The target is L-dopachrome isomerase from land plants (Embryophyta).

Target sequence: MPTLNLYTNVPVDTVVASDILKDATKAVAKIIGKPESYVMILLNGSVPIAFAGTEAPAAYGELISIGGLGPSVNGKLSSTIAEILETKLSIDCSRFYIKFYDVQRSFFGFNGSTF

Starting nanobody, numbered sequentially along the chain: QVQLQESGGGLVAAGGSLRLSCAASGNNFILARMGWYRQAPGKERELVASIDIFGETKYADSVKGRFTISRDNAKNTVYLAMASLKPEDTAVYYCAAIDPENISDDPDDESAYNYWGQGTQVTVSS

Computed backbone of the complex, before any changes:
């Protein structure tokens, strides 16, 4: 149920997208301490983004989880996801925002119900 | 409050079969992992088998090939089919489940199990 939603103004081809999805799944699962089978990663390329008034390469992320978040974990998530985006898409880590959401299980739907 | 209710225990001859069932009820119908622990007299409680919502299973080495765990998500029920039973399988069998918040990448972590049944006796006579 850890869910990472990524947006970038960089175009992302299918091969690079697959690599990012794979790396992000492993990183999120390991850092949060939940099985990979519970992780969902969304990657949205070619989304118009302006940051600091310019359209240079940038990204925005949202990470939602039922627990497992906190200052130390969030710092590791922020730096690791930033490194993936820099390595794979050449997005400078200074042009990446990520927001973290610790949600209650009743506010997270799955299989026609809530957790 | 989630409640777990075991059924299907009893007395069976060695080499026989039993099928345990455990039904979950309460305000939360999605449990991340469900499983069976057992405790023989004078021994520590041990994992027998577990299964998550995606069907991934774990078995104790001592029961591999003889026991099969399955799960019906729609009925919130977990089953343990026990075949080729041995006297050493004699124990109280406990149904247990993990809340989604507690799920980890270690299916053997007993401390992650939030919910426990009262247990059902399985006795295998020689």
């Amino acid at each position: 149920m850890p869910t990472l939603n990524l947006y970038t103004n960089v175009p992302v081809d299918t091969v690079v997208a697959s690599d990012i999805l794979k790396d992000a799944t492993k990183a999120v699962a390991k850092i949060i301490g939940k099985p990979e089978s519970y992780v969902m990663i969304l990657l949205n390329g070619s989304v118009p983004i302006a940051f600091a008034g310019t359209e240079a390469p940038a990204a925005y992320g949202e990470l939602i989880s039922i627990g497992g978040l906190g200052p130390s974990v969030n710092g590791k998530l922020s730096s690791t996801i930033a490194e993936i985006l820099e390595t794979k898409l050449s997005i400078d880590c200074s042009r990446f925002y990520i927001k973290f959401y610790d949600v209650q299980r009743s506010f997270f739907g799955f299989n026609g119900s809530t957790f | 409050q989630v409640q777990l209710q075991e059924s299907g225990g009893g007395l069976v001859a060695a080499g026989g079969s039993l099928r345990l069932s455990c039904a979950a009820s309460g305000n939360n119908f999605i449990l991340a992992r469900m499983g069976w622990y057992r405790q023989a007299p004078g021994k520590e409680r041990e994992l027998v088998a577990s299964i998550d919502i995606f069907g991934e299973t774990k078995y104790a080495d001592s029961v591999k090939g003889r026991f099969t765990i399955s799960r019906d998500n729609a009925k919130n029920t977990v089953y343990l089919a026990m075949a080729s039973l041995k006297p050493e399988d004699t124990a109280v069998y406990y149904c247990a489940a993990i809340d989604p918040e507690n799920i980890s990448d270690d299916p053997d972590d007993e401390s992650a199990y939030n919910y426990w049944g009262q247990g059902t006796q399985v006795t295998v006579s020689s």

All structures and effects on binding here are a prediction model's estimates, presumably reasonable but not measured.

## Step 1: I53W

What happens when I53W places a large aromatic side chain in the nanobody's CDR2 loop?

Predicted binding is improved, and this variant becomes the baseline. The starting nanobody cannot be placed reliably on the target, whereas W53 now rests against target F110 and N111. Its broad ring may help seat the loop.

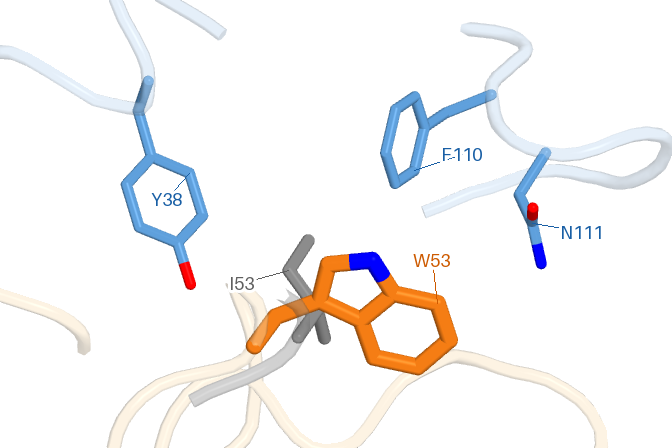
I53W beside target Y38, F110 and N111, with the old side chain gray, the new one orange and target residues blue. Each close-up shows one of several predicted models, with close polar atoms joined by dashes; some don't hold up in repeat predictions, and the text doesn't count them.

## Step 2: W53V and I103L

How does W53V in CDR2 fare when paired with I103L in CDR3?

Predicted binding is essentially unchanged, so neither mutation is kept. V53 retains target F110 but trades N111 for Y38. L103 preserves the backbone hydrogen bond to target K34 and the packing against P35, and also reaches Y38. Tryptophan thus seems replaceable, although one mutation could be compensating for the other.

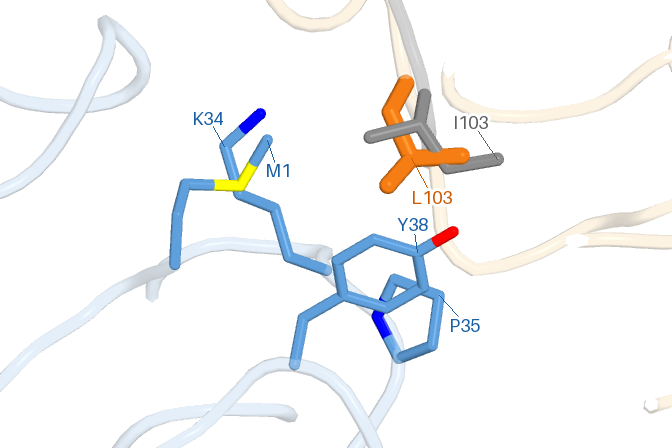
I103L with target M1, K34, P35 and Y38.

## Step 3: F29Q and S104T

What follows from combining F29Q in CDR1 with S104T in CDR3?

The pair is predicted to strengthen binding, and both are carried forward. F29 lay against target R105 and F115, which Q29 only grazes. T104, like the serine, skims the target around G33 and P35. Meanwhile, target Y38 gains packing from binder D52 and a backbone hydrogen bond with W53. This step alone cannot credit either mutation.

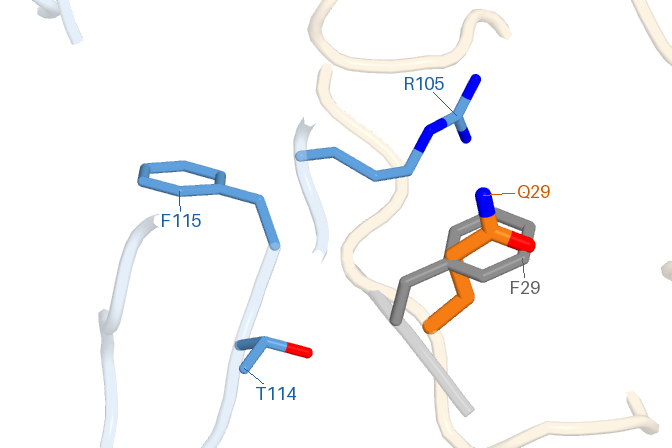
F29Q with target R105, T114 and F115.

## Step 4: D52L

Does it matter if D52L exchanges a CDR2 charge for a hydrophobic side chain?

The variant is a better predicted binder and becomes the baseline. D52 hydrogen-bonded to target S37; leucine gives that up, stays against Y38 and adds P35. These rings plausibly suit a nonpolar neighbor better than a charged one. Binder I30 also gains a backbone hydrogen bond with target F115, while binder E101 loses one with K34.

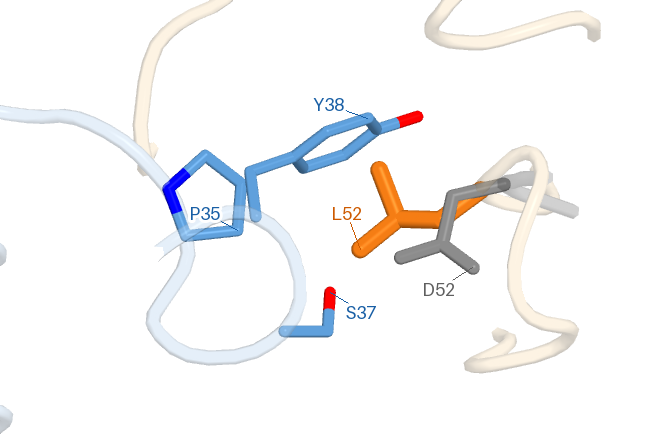
D52L with target P35, S37 and Y38.

## Step 5: A32F and L52M

What is the effect of A32F in CDR1 together with L52M in CDR2?

Predicted binding is greatly reduced, and the baseline stands. F32 reaches target M1, Y38, F110 and F115, and M52 keeps leucine's partners. However, backbone hydrogen bonds from binder I30 to target F115 and from binder W53 to target Y38 disappear. Added bulk may pry the backbones apart, though neither mutation is tested alone.

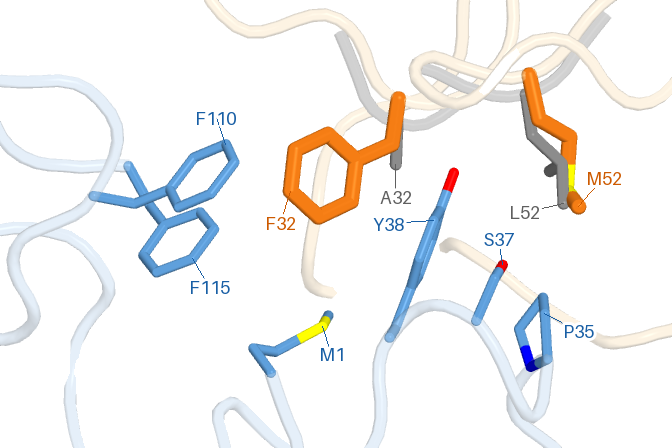
A32F and L52M with target M1, P35, S37, Y38, F110 and F115.

## Step 6: F54Y

F54Y adds a hydroxyl to a CDR2 ring; how does the design respond?

This is predicted to weaken binding severely and is dropped. F54 sits against target S37, Y38 and F110, but with tyrosine the nanobody has no dependable placement. The site may lack room or a partner for the hydroxyl.

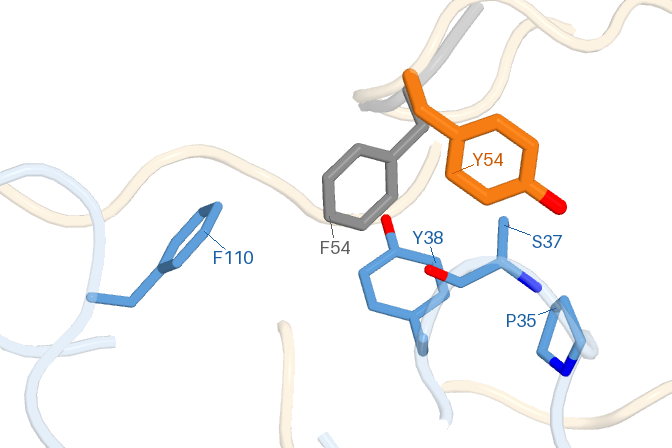
F54Y laid onto the baseline's pose, with target P35, S37, Y38 and F110.

## Step 7: T104D

What does a new negative charge in CDR3, T104D, do?

It makes a far poorer predicted binder, so T104 stays. Threonine only brushes target G33 and P35, and aspartate brushes P35 and Y38. Yet the nanobody shifts, losing backbone hydrogen bonds at its residues I30 and A32, along with L52's packing against target P35. A charge may be costly even at this lightly touching position.

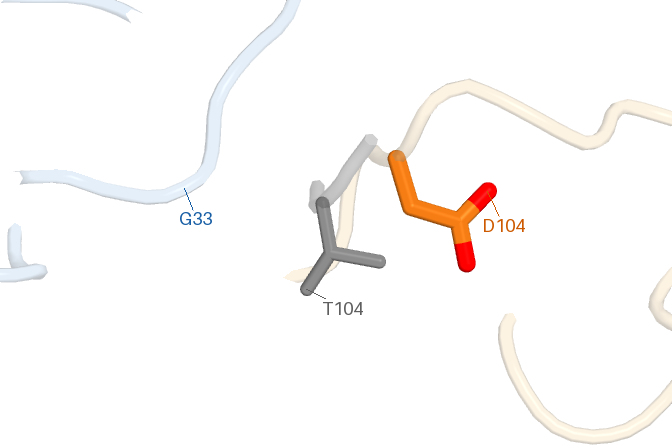
T104D with target G33.

## Step 8: Q29F

What if Q29F restores the original phenylalanine in CDR1?

The reversal is predicted to impair binding greatly and is not kept. In the baseline, Q29 lies against target R105; with F29, no reliable complex emerges. This isolates position 29 and suggests that the polar, flexible glutamine matters in this background.

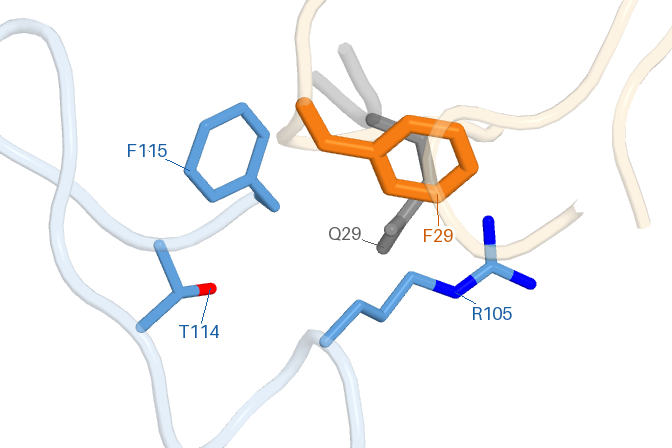
Q29F laid onto the baseline's pose, with target R105, T114 and F115.

## Step 9: E101T

How does E101T, a shorter and uncharged side chain in CDR3, compare?

Predicted binding is sharply reduced, so E101 remains. Glutamate contacts target I66 and forms a salt bridge with R105, whereas the threonine variant cannot be positioned with confidence. Both reach and charge probably count here.

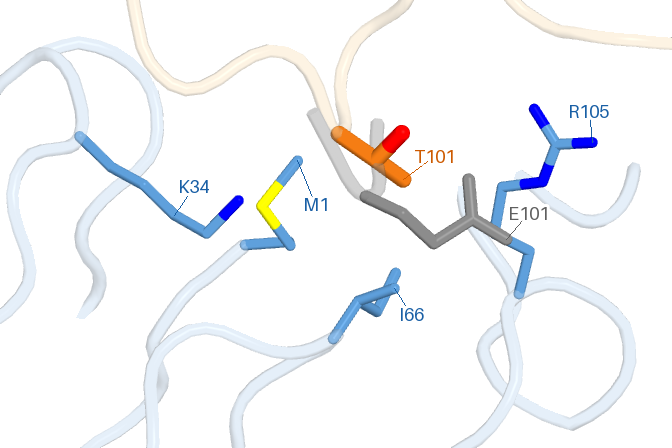
E101T with target M1, K34, I66 and R105.

## Step 10: F54M

What changes when F54M replaces the CDR2 ring with a flexible nonpolar chain?

Predicted binding is about the same, and the baseline keeps F54. Methionine covers the same target residues, S37, Y38 and F110, suggesting that hydrophobic packing matters more here than aromaticity.

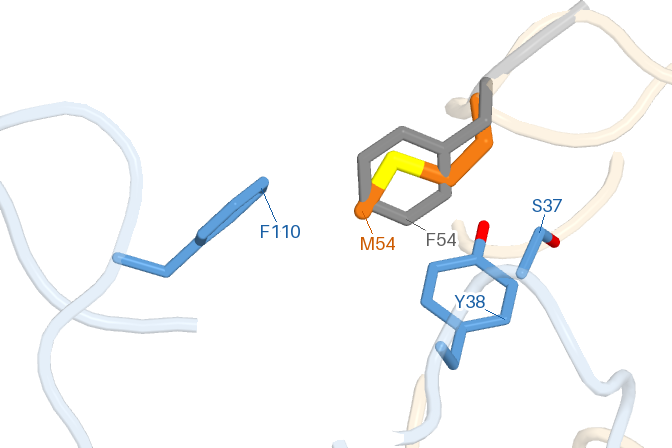
F54M with target S37, Y38 and F110.

## Step 11: L52F

How does a larger hydrophobic residue in CDR2, L52F, fare?

The result is a much poorer predicted binder and is set aside. Leucine fits against target P35 and Y38, but phenylalanine leaves the binding arrangement uncertain. Its rigid ring may be too large for the space.

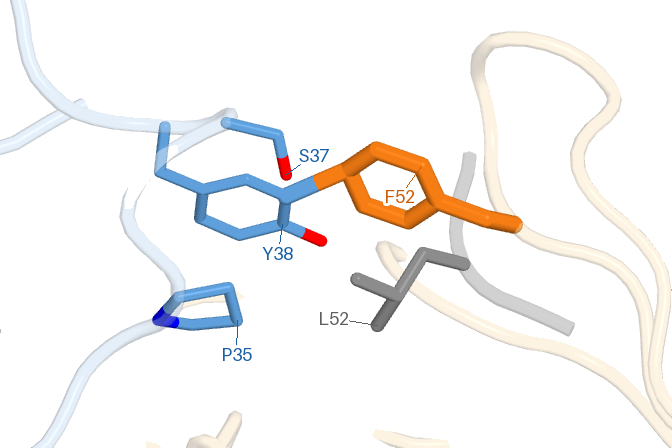
L52F with target P35, S37 and Y38.

## Step 12: F54H

What comes of F54H, which puts a smaller, polar ring in CDR2?

It is predicted to weaken binding, so F54 stays. Histidine still touches target S37 and Y38 and adds a hydrogen bond to the S37 backbone, but loses F110. Together with the tyrosine and methionine results, this points to a preference for nonpolar side chains.

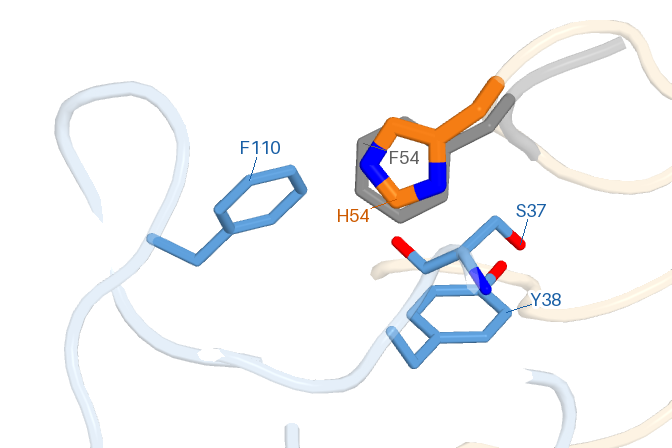
F54H with target S37, Y38 and F110.

## Step 13: D99L

Does removing a CDR3 charge through D99L make a difference?

Predicted binding is roughly unchanged, and D99 is retained. Its salt bridge with target R105 gives way to a glancing leucine contact. That bridge appears dispensable, perhaps because binder E101 also pairs with R105.

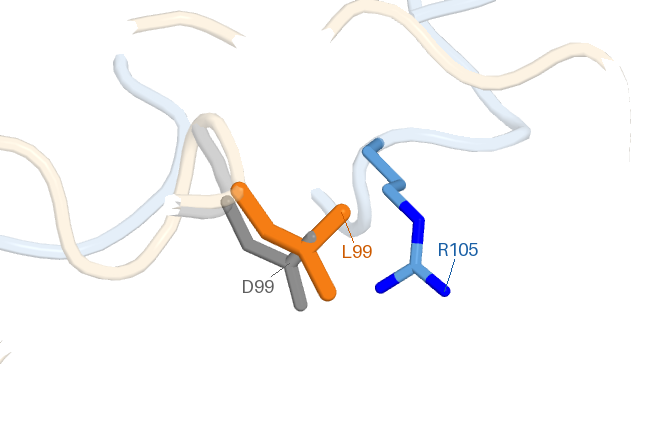
D99L with target R105.

## Step 14: Y115G

What happens when Y115G removes a side chain from the nanobody's CDR3?

The variant is a comparable predicted binder, leaving the baseline as it is. Tyrosine only grazes target R105, and glycine makes no lasting contact, so the ring probably contributes little to the interface.

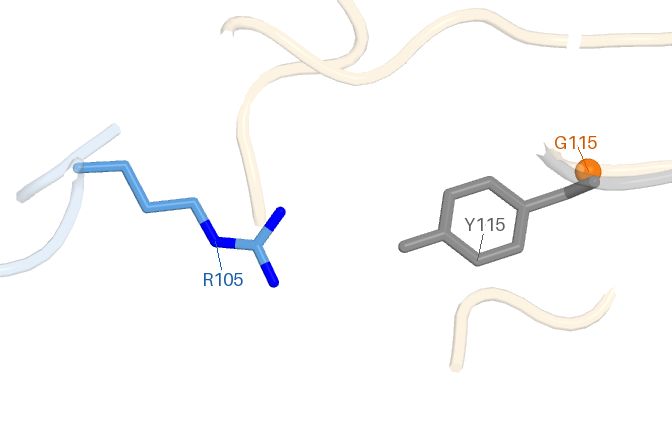
Y115G with target R105.

## Step 15: I30H

How does the design respond to a polar ring in CDR1, I30H?

The mutation is predicted to strengthen binding and joins the baseline. Histidine keeps isoleucine's packing against target F110 and F115, and adds both packing and a hydrogen bond with Y38. These gains seem to outweigh the lost backbone hydrogen bond to F115, as well as Y38's lost packing with binder L52 and backbone bond with W53.

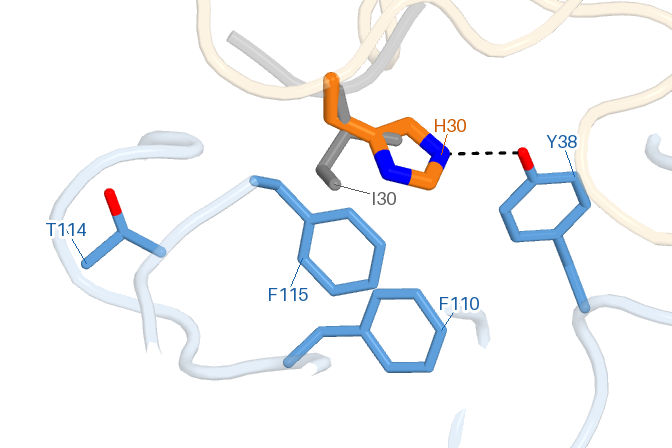
I30H with target Y38, F110, T114 and F115.

## Step 16: Q29F beside H30

With histidine now next door in CDR1, what does Q29F do?

Predicted binding is greatly reduced, and Q29 stays. Glutamine hydrogen-bonds to target S113, whereas phenylalanine finds no stable partner. Binder H30 also loses its hydrogen bond and packing with target Y38, suggesting that Q29 helps position the loop.

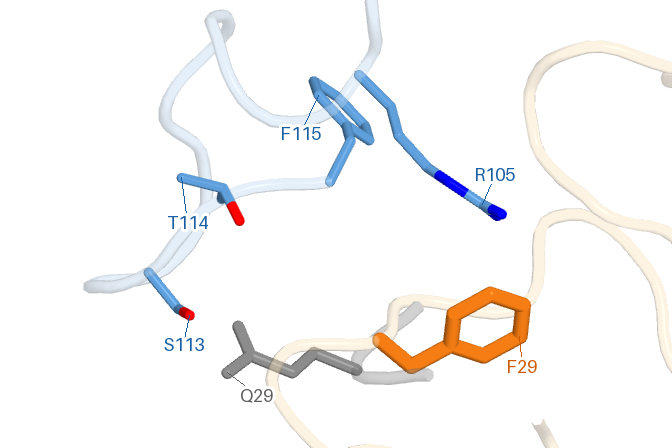
Q29F with target R105, S113, T114 and F115.

## What the predictions favor

The best design comes from step 15 and carries F29Q, I30H, D52L, I53W and S104T. It is a far better predicted binder than the starting nanobody, with a confidently modelled interface.

Final sequence: QVQLQESGGGLVAAGGSLRLSCAASGNNQHLARMGWYRQAPGKERELVASILWFGETKYADSVKGRFTISRDNAKNTVYLAMASLKPEDTAVYYCAAIDPENITDDPDDESAYNYWGQGTQVTVSS

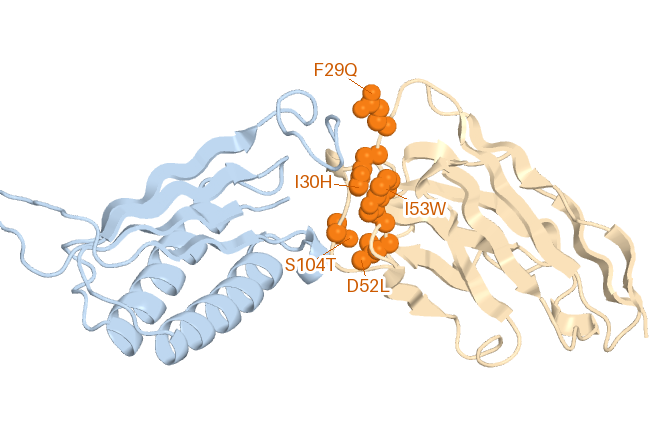
The final complex, with the target pale blue, the binder pale orange and side chains that differ from the start as orange spheres.

In CDR1, the predictions favor side chains that can hydrogen-bond: Q29 to target S113, and H30 to target Y38 while resting against F110 and F115. The small A32 adds a backbone hydrogen bond with Y38.

In CDR2, they favor hydrophobic side chains of suitable size: leucine at 52 against target P35, tryptophan at 53 against F110 and N111, and phenylalanine or methionine at 54 against S37, Y38 and F110. Valine also serves at 53, at least alongside I103L.

In CDR3, they favor glutamate at 101, paired with target R105, while binder P100, I103 and D105 hold target G33 and K34 through backbone hydrogen bonds. The binder's D99 and Y115 each appear replaceable.

The changes to avoid, by these predictions, are phenylalanine at binder position 29 or 52, polar rings at 54, threonine at 101, aspartate at 104, and A32F combined with L52M.